# Editing an antibody against a putative pterin-4-alpha-carbinolamine dehydratase

The target was a putative bacterial pterin-4-alpha-carbinolamine dehydratase: MELSEKKCISCEGAGSALADEEVEAMLMQIPGWEVSGIRIERTFRLSNFVEAMKLANQIAEIAEQENHHPDLHISWGKVRVELSTHSVGGLSENDFIVAAKINKIWDREEHEQAI

The starting antibody Fv, numbered sequentially along each chain, was: VH: EVQLQQSGPELVQPGASVKISCKTSGYTFTDYSIHWVKQSHGKSLEWIGGIYPGLGLTSYKQSFKDKATLTVDKSSSTAYMELNSLTSEDSAVYYCATKSGGYWGQGTLVTVSA VL: DILLTQSPAILSVSPGERVSFSCRASQSVDDYLHWFQQRINGSPRLLIEYTDELESGIPSRFSGSGSGTDFTLTINSVESEDIADYYCQQKYYYPRTFGSGTKLEIK

A model of the two together, with the target as the first chain:
């Protein structure tokens, strides 16, 4: 099952950090994302501030549906998304699931705009 | 000022190992990955792998998984790459780089004697 | 692994000419295509990130363009200090990969 098809689960009381091999494999499923500190992040580049806000709102919908929320840094023509799991002090599968879903909406929007 | 200072050139025999150091300064070591790149004479650049000191994560190009070992010493802000079982094909200049390739070490020449 | 094909292998131009370097990816790398310069005996130097974002301190005669699979580095008016090898790199997928390089020569 691809990450974008999974559902986030509660990390309370279950919080084991992912093994290095698991993180490496999940990173390969989310192109464009990079590890930074104890988080994963990606900056999306858009044509203007309105387009940045549209993407931010789409990300917000995913975050609410999954009950797992990124930090968003929005500026003119950019949205930087940071994901981590506070309860494990690092990364959980949920971080990668949300990242994959964000990639899926980004790839779909880019494809439609190309038409 | 961000700086990456690599250890000096190595002349080694086939079958030996070498450990190259990359000492960093001018930024928070755990915030950024360190990547290692191989350049054989007259050839292009080849990504070996990266190490993410904040998480302790490593990632390698498949062809280097049995050749290279990446480590860090957070207390000295130094990254290391060890190359094992050296052959003449391992003779190259090796670079470390950080902050998405914005900063590079000066390179370390490794020569494996024929 | 993503193959980056740079063409031509060698560009030979006169000072002041406009020159373009081609980099073609085997599949889309979004805008995650970066350009490096390497002078003889030097370390690689980042020129352009993300297709068209010029690095601080790089002369404005350098520019980048393209998307997806086809990317171009352009020097608007070549100077003698631009004699170097030029490499593209993609950082969208793991493993990160570099192109084979294009050597710039000045007549």
């Amino acid at each position: 099952m691809e990450l974008s098809e999974k559902k986030c689960i509660s990390c309370e009381g279950a919080g084991s950090a992912l093994a290095d091999e698991e993180v490496e494999a999940m990173l390969m499923q989310i192109p464009g994302w990079e590890v930074s500190g104890i988080r994963i992040e990606r900056t999306f580049r858009l044509s203007n501030f309105v387009e940045a806000m549209k993407l931010a709102n789409q990300i917000a919908e995913i975050a609410e549906q999954e009950n797992h929320h990124p930090d968003l840094h929005i500026s003119w023509g950019k949205v930087r998304v940071e994901l981590s799991t506070h309860s494990v002090g690092g990364l959980s599968e949920n971080d990668f699931i949300v990242a994959a879903k964000i990639n899926k909406i980004w790839d779909r929007e880019e494809h439609e705009q190309a038409i | 000022e961000v700086q990456l200072q690599q250890s000096g050139p190595e002349l080694v025999q086939p079958g030996a190992s070498v450990k190259i150091s990359c000492k960093t300064s001018g930024y928070t070591f755990t915030d950024y990955s360190i990547h290692w790149v191989k350049q054989s004479h007259g050839k292009s650049l080849e990504w070996i792998g990266g190490i993410y000191p904040g998480l302790g994560l490593t990632s390698y190009k498949q062809s280097f998984k049995d050749k290279a070992t990446l480590t860090v010493d957070k207390s000295s802000s130094t990254a290391y790459m060890e190359l094992n079982s050296l052959t003449s094909e391992d003779s190259a200049v090796y670079y470390c780089a950080t902050k998405s390739g914005g900063y590079w070490g000066q390179g370390t020449l490794v020569t494996v004697s024929a | 692994d993503i193959l980056l094909t740079q063409s031509p292998a060698i560009l030979s131009v006169s000072p002041g000419e406009r020159v373009s370097f081609s980099c073609r990816a085997s599949q889309s790398v979004d805008d995650y295509l970066h350009w490096f310069q390497q002078r003889i005996n030097g370390s690689p130097r980042l020129l352009i990130e993300y297709t068209d974002e010029l690095e601080s301190g790089i002369p404005s005669r350098f520019s980048g363009s393209g998307s997806g699979t086809d990317f171009t580095l352009t020097i608007n008016s070549v100077e003698s200090e631009d004699i170097a090898d030029y490499y593209c790199q993609q950082k969208y997928y793991y493993p990160r990969t570099f192109g084979s390089g294009t050597k710039l020569e000045i007549k």

Every structure and every change in binding here was a computed prediction, and none was checked by measurement.

## 1. Heavy-chain position 57

Changing heavy-chain leucine 57 to isoleucine gave a gain in predicted affinity. In CDR-H2, the leucine had rested against target Asp20 and Val23, whereas the isoleucine lay against Val23 and Val35. Branching closer to the backbone may have helped it fit this hydrophobic patch. This mutant became the parent sequence.

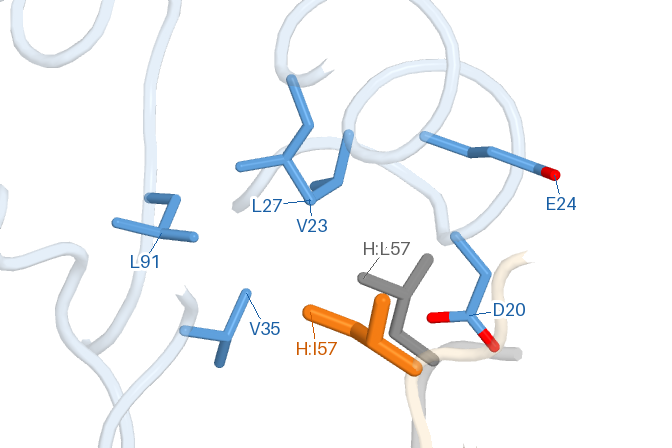
Heavy-chain leucine 57 to isoleucine near target Asp20, Val23 and Val35, with the old side chain gray, the new one orange and target residues blue. Only one of the repeated predictions is pictured each time, with dashes for its possible hydrogen bonds; some don't hold up in repeat predictions, and the text doesn't count them.

## 2. Light-chain position 94

Light-chain tyrosine 94 to leucine left predicted binding essentially unchanged. The CDR-L3 tyrosine had contacted target Leu27, and the leucine reached both Leu27 and Met28. Apparently either an aromatic or an aliphatic side chain suited this greasy stretch of helix. The parent sequence kept its tyrosine.

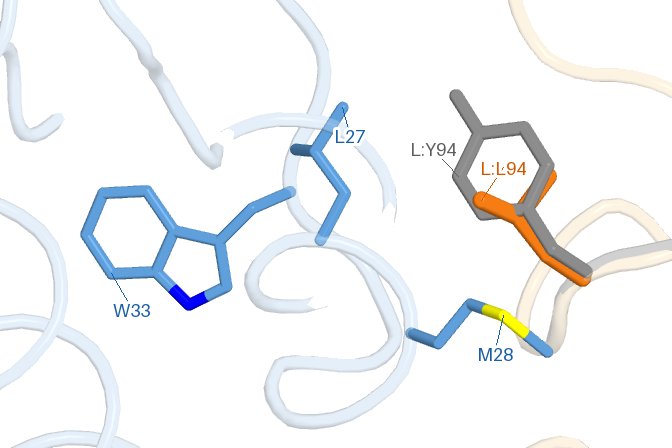
Light-chain tyrosine 94 to leucine, with target Leu27, Met28 and Trp33.

## 3. Light-chain position 93

For light-chain tyrosine 93 to glutamate, the predicted call was far worse. The tyrosine had leaned on target Pro31, and the mutant could not be placed reliably on the target. Aromatic rings pair well with proline, so trading that ring for a charge plausibly removed an anchor. The edit was dropped.

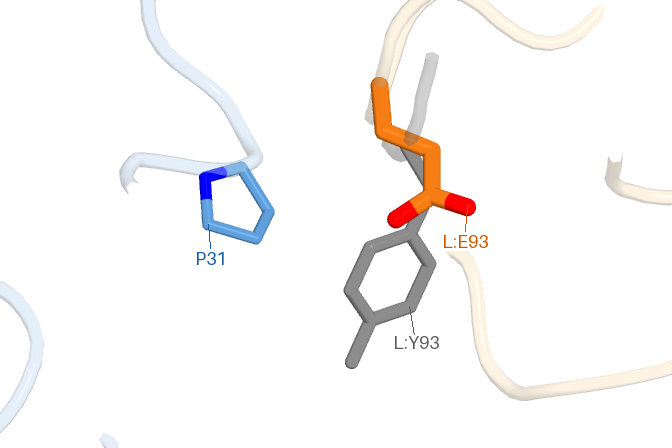
Light-chain tyrosine 93 to glutamate, with target Pro31.

## 4. Heavy-chain 56 and light-chain 92

Heavy-chain glycine 56 to phenylalanine, with light-chain tyrosine 92 to tryptophan, was flagged as probably far looser than the parent sequence. The glycine had only grazed target Asp20. The tyrosine had covered target Pro31 and Gly32, making a backbone-to-backbone hydrogen bond with the latter. No trustworthy complex emerged, and either larger side chain could have caused crowding. Neither was kept.

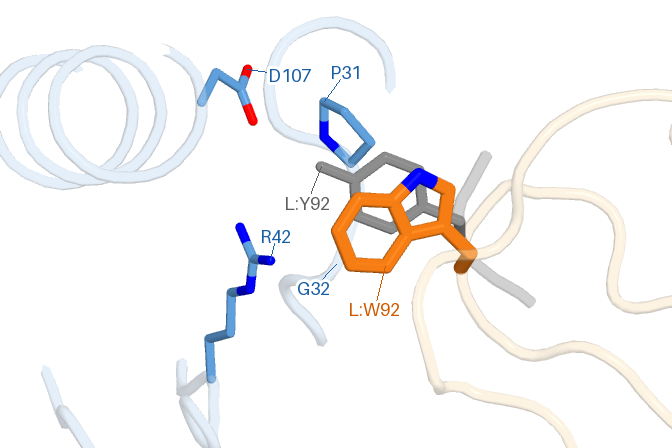
Light-chain tyrosine 92 to tryptophan, with target Pro31, Gly32, Arg42 and Asp107.

## 5. Heavy-chain positions 59 and 99

With heavy-chain serine 59 to leucine and lysine 99 to glutamine, predicted binding improved. The serine had touched target Glu24, and the leucine extended that contact to Leu27. In CDR-H3, the lysine had lacked a steady partner, while the glutamine settled against target Glu34.

A backbone hydrogen bond from heavy-chain Tyr60 to target Glu24 disappeared, but the added packing may have outweighed it. Neither edit could be credited alone, and both entered the parent sequence.

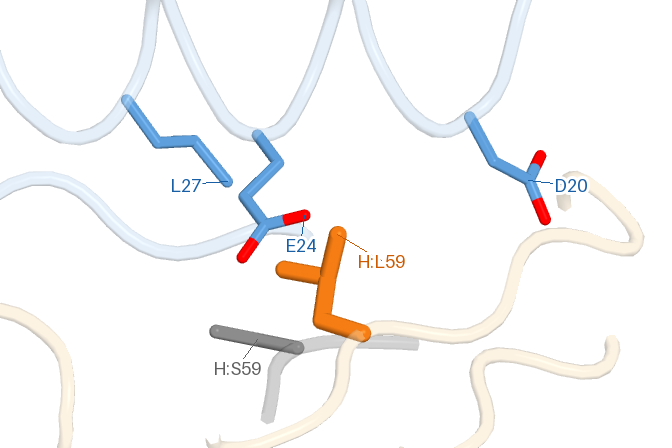
Heavy-chain serine 59 to leucine, with target Asp20, Glu24 and Leu27.

## 6. Heavy-chain positions 52 and 56

According to the model, heavy-chain tyrosine 52 to phenylalanine plus glycine 56 to tyrosine likely had no effect on binding. Position 52 still met target Val35, and position 56 still only brushed Asp20. Heavy-chain Gln99 gained a hydrogen bond to target Glu34, while losses included the salt bridge from light-chain Glu53 to target Lys78.

The parent sequence stood. Tolerance of a ring at 56 hinted that the tryptophan had been the problem in mutant 4.

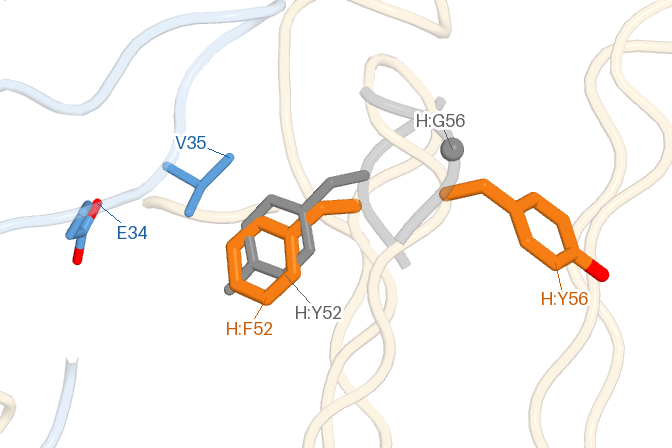
Heavy-chain tyrosine 52 to phenylalanine and glycine 56 to tyrosine, with target Glu34 and Val35.

## 7. Light-chain positions 91 and 96

Light-chain lysine 91 to arginine and arginine 96 to leucine together brought a loss in predicted affinity. Arg96 had formed a salt bridge with target Glu34, whereas the leucine found no steady partner. Position 91 went from no stable contact to just skimming Glu34, and heavy-chain Gln99 lost its packing there. Leaving that carboxylate without its positive partner was a plausible cause, and both edits were discarded.

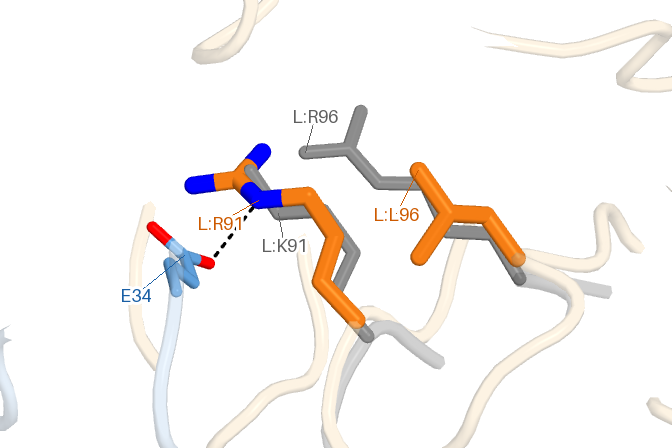
Light-chain arginine 96 to leucine and lysine 91 to arginine, with target Glu34.

## 8. Heavy-chain position 52

On its own, heavy-chain tyrosine 52 to phenylalanine left predicted binding where it was. Both rings sat against target Val35, suggesting that the hydroxyl contributed little. The tyrosine stayed.

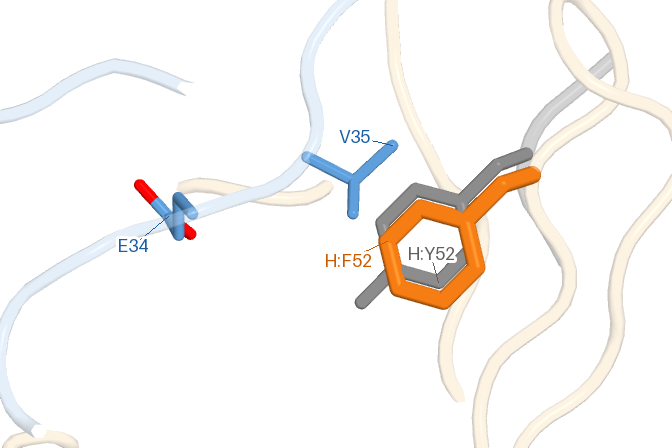
Heavy-chain tyrosine 52 to phenylalanine, with target Glu34 and Val35.

## 9. Heavy-chain 54 and light-chain 92

The predicted verdict on heavy-chain glycine 54 to methionine, with light-chain tyrosine 92 to asparagine, was much worse. The glycine had lightly touched target Gly37 and Ile38, and the tyrosine had held Pro31 and Gly32. The mutant's position on the target was too uncertain to read contacts from. Methionine may have strained CDR-H2, or asparagine may have left the proline uncovered. Both were rejected.

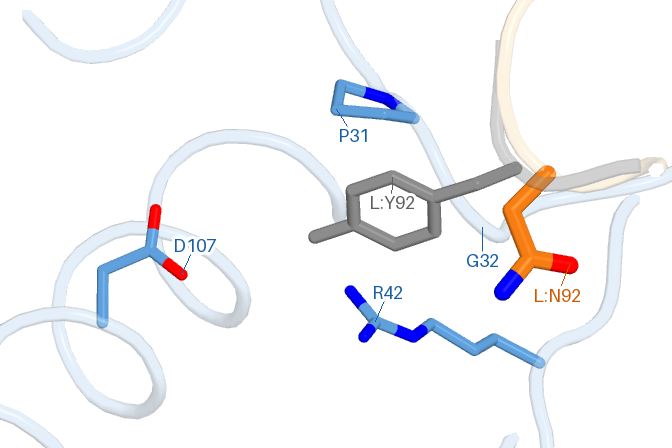
Light-chain tyrosine 92 to asparagine, with target Pro31, Gly32, Arg42 and Asp107.

## 10. Heavy-chain position 55

Heavy-chain leucine 55 to phenylalanine was predicted to bind far more loosely than the parent sequence. The leucine had nestled among target Val35, Ile38 and Leu91. The phenylalanine kept the last two but exchanged Val35 for Gly37 and Gly90. The rigid ring probably fitted this hydrophobic cluster poorly, even though it touched more residues. Leucine was retained.

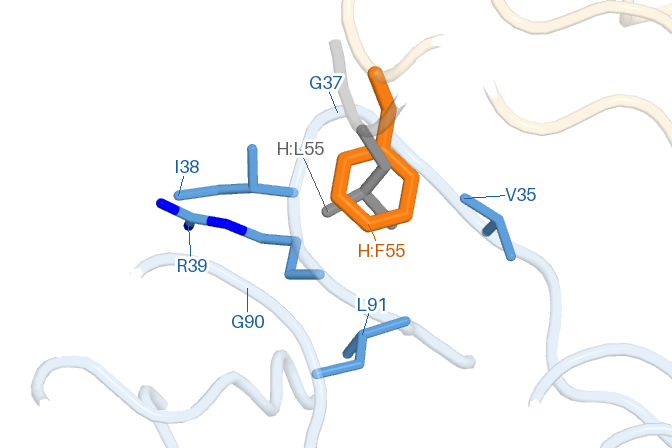
Heavy-chain leucine 55 to phenylalanine, with target Val35, Gly37, Ile38, Gly90 and Leu91.

## 11. Light-chain positions 32 and 91

For light-chain tyrosine 32 to asparagine with lysine 91 to arginine, predicted binding persisted largely unchanged. The CDR-L1 tyrosine had packed against target Gly32 and hydrogen-bonded to its backbone, while the asparagine scarcely reached it. Unlike the lysine, Arg91 formed a salt bridge with target Glu34, and heavy-chain Gln99 shifted toward target Val35 and Ser36.

The pair was not adopted. Since Arg91 was tolerated here, losing Arg96 looked the likelier problem in mutant 7.

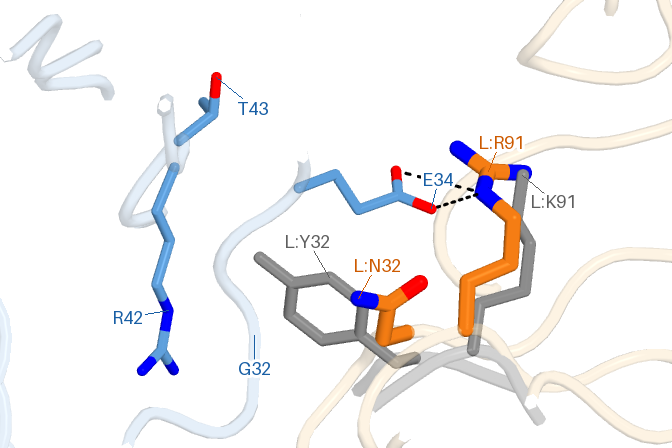
Light-chain tyrosine 32 to asparagine and lysine 91 to arginine, with target Gly32, Glu34 and Arg42.

## 12. Light-chain position 32

From what the model said, light-chain tyrosine 32 to asparagine alone likely made no difference to binding. The hold on target Gly32 faded again. However, light-chain Lys91 gained a salt bridge to target Glu34, and heavy-chain Gln99 traded packing for hydrogen bonds to Glu34 and the Val35 backbone. These may have compensated. The parent sequence remained.

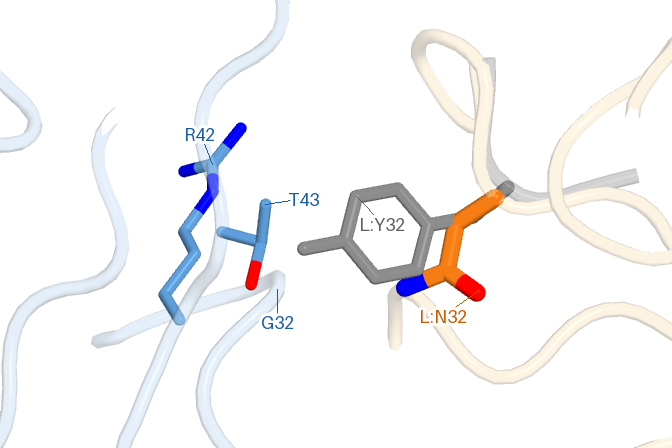
Light-chain tyrosine 32 to asparagine, with target Gly32, Arg42 and Thr43.

## 13. Heavy-chain positions 52 and 102

Heavy-chain tyrosine 52 to phenylalanine with glycine 102 to aspartate gave parity in predicted affinity. The ring stayed on target Val35, and neither residue at 102, in CDR-H3, engaged the target steadily, so the new charge seemed to have little to act on. Heavy-chain Gln99 slipped off target Glu34 without evident cost. Neither edit went forward.

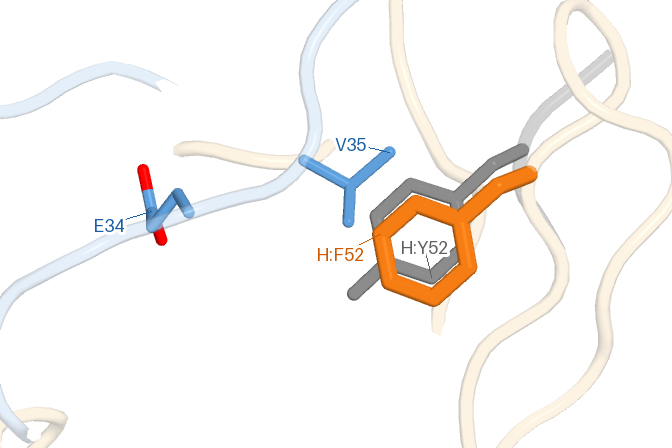
Heavy-chain tyrosine 52 to phenylalanine, with target Glu34 and Val35.

## 14. Heavy-chain 52 and light-chain 32

Combining heavy-chain tyrosine 52 to phenylalanine with light-chain tyrosine 32 to asparagine left predicted binding about the same. Contact with target Val35 survived, while that with Gly32 dwindled. Light-chain Lys91 again paired with target Glu34, as heavy-chain Gln99 lost its packing on Glu34 and light-chain Tyr50 its packing on target Arg45. Two individually neutral edits stayed neutral together and were set aside.

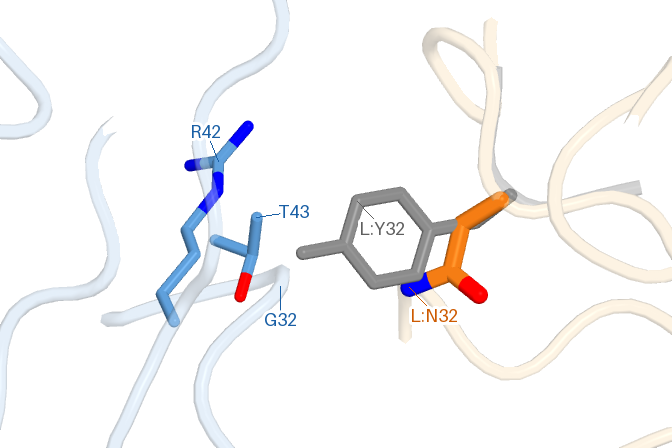
Light-chain tyrosine 32 to asparagine, with target Gly32, Arg42 and Thr43.

## 15. Light-chain positions 32 and 95

For light-chain tyrosine 32 to asparagine with proline 95 to asparagine, the predicted call was better. Position 32 again nearly let go of target Gly32. Pro95 had made no steady contact, and Asn95 only grazed target Met28. Next door, though, light-chain Tyr94 gained packing and a hydrogen bond with target Glu24. Heavy-chain Gln99 also hydrogen-bonded to target Ser36, while light-chain Tyr50 lost its packing on Arg45.

Because Asn32 alone had been neutral, the comparison pointed to Asn95, at least in this pairing. Removing the proline may have freed CDR-L3 to reposition Tyr94. Both edits joined the parent sequence.

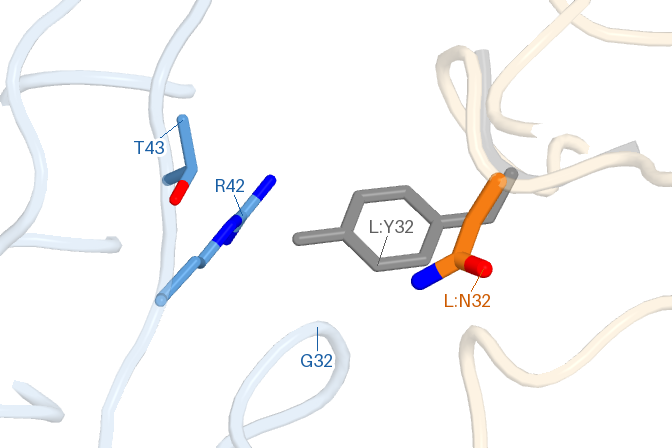
Light-chain tyrosine 32 to asparagine, with target Gly32, Arg42 and Thr43.

## 16. Heavy-chain 31 and light-chain 52

Heavy-chain aspartate 31 to glutamate, with light-chain aspartate 52 to glutamate, was flagged as probably indistinguishable from the parent sequence. In CDR-H1, the longer Glu31 kept the backbone hydrogen bond to target Gly37 and added a salt bridge to Arg39. In CDR-L2, position 52 lost its salt bridge to target Arg45, and light-chain Asp31 lost its own as well. The gains and losses may have cancelled, and neither edit was kept.

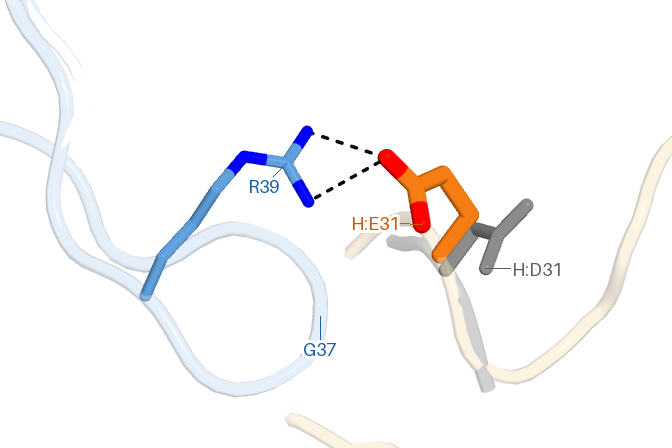
Heavy-chain aspartate 31 to glutamate, with target Gly37 and Arg39.

## The resulting design

The best design was mutant 15, carrying heavy-chain Ile57, Leu59 and Gln99 and light-chain Asn32 and Asn95. It was predicted to bind far better than the starting antibody, through a confidently modelled interface.

Its sequence was: VH: EVQLQQSGPELVQPGASVKISCKTSGYTFTDYSIHWVKQSHGKSLEWIGGIYPGLGITLYKQSFKDKATLTVDKSSSTAYMELNSLTSEDSAVYYCATQSGGYWGQGTLVTVSA VL: DILLTQSPAILSVSPGERVSFSCRASQSVDDNLHWFQQRINGSPRLLIEYTDELESGIPSRFSGSGSGTDFTLTINSVESEDIADYYCQQKYYYNRTFGSGTKLEIK

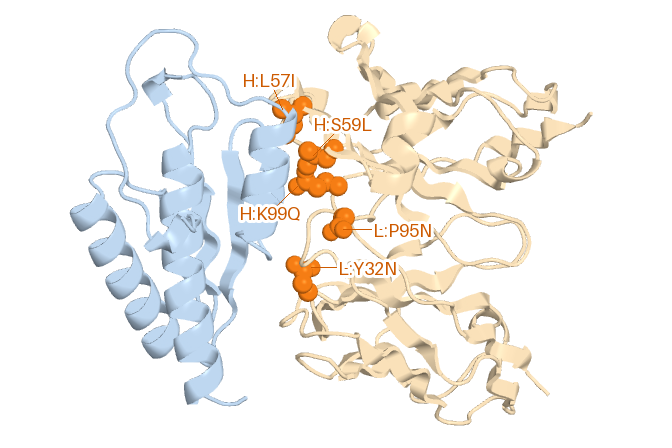
The whole final complex, with the target pale blue, the antibody pale orange and side chains that differ from the start as orange spheres.

## What this target wanted

The predictions favored aliphatic side chains in CDR-H2: leucine at heavy-chain 55 for target Val35, Ile38 and Leu91, and isoleucine at 57 beside Val23. Either tyrosine or phenylalanine served at heavy-chain 52. Leucine at heavy-chain 59, against target Glu24, and glutamine at 99, by Glu34 and Ser36, were favored as a pair.

In CDR-L3, they favored tyrosines at light-chain 92 and 93 over target Pro31, although position 92 was never edited alone. Light-chain 94 accepted tyrosine or leucine against target Leu27, and asparagines at 95 and 32 helped together.

Complementary charges completed the modelled interface. Light-chain Asp30 paired with target Arg42, light-chain Asp31, Asp52 and Glu53 with Arg45, and heavy-chain Lys65 with Glu24. Light-chain Arg96 seemed worth keeping, though its salt bridge to target Glu34 was not among the final contacts.

Above all, the predictions argued against phenylalanine at heavy-chain 55 and glutamate at light-chain 93. Less certainly, they warned against replacing light-chain Tyr92 or heavy-chain Gly54, and against taking positive charge away from around target Glu34.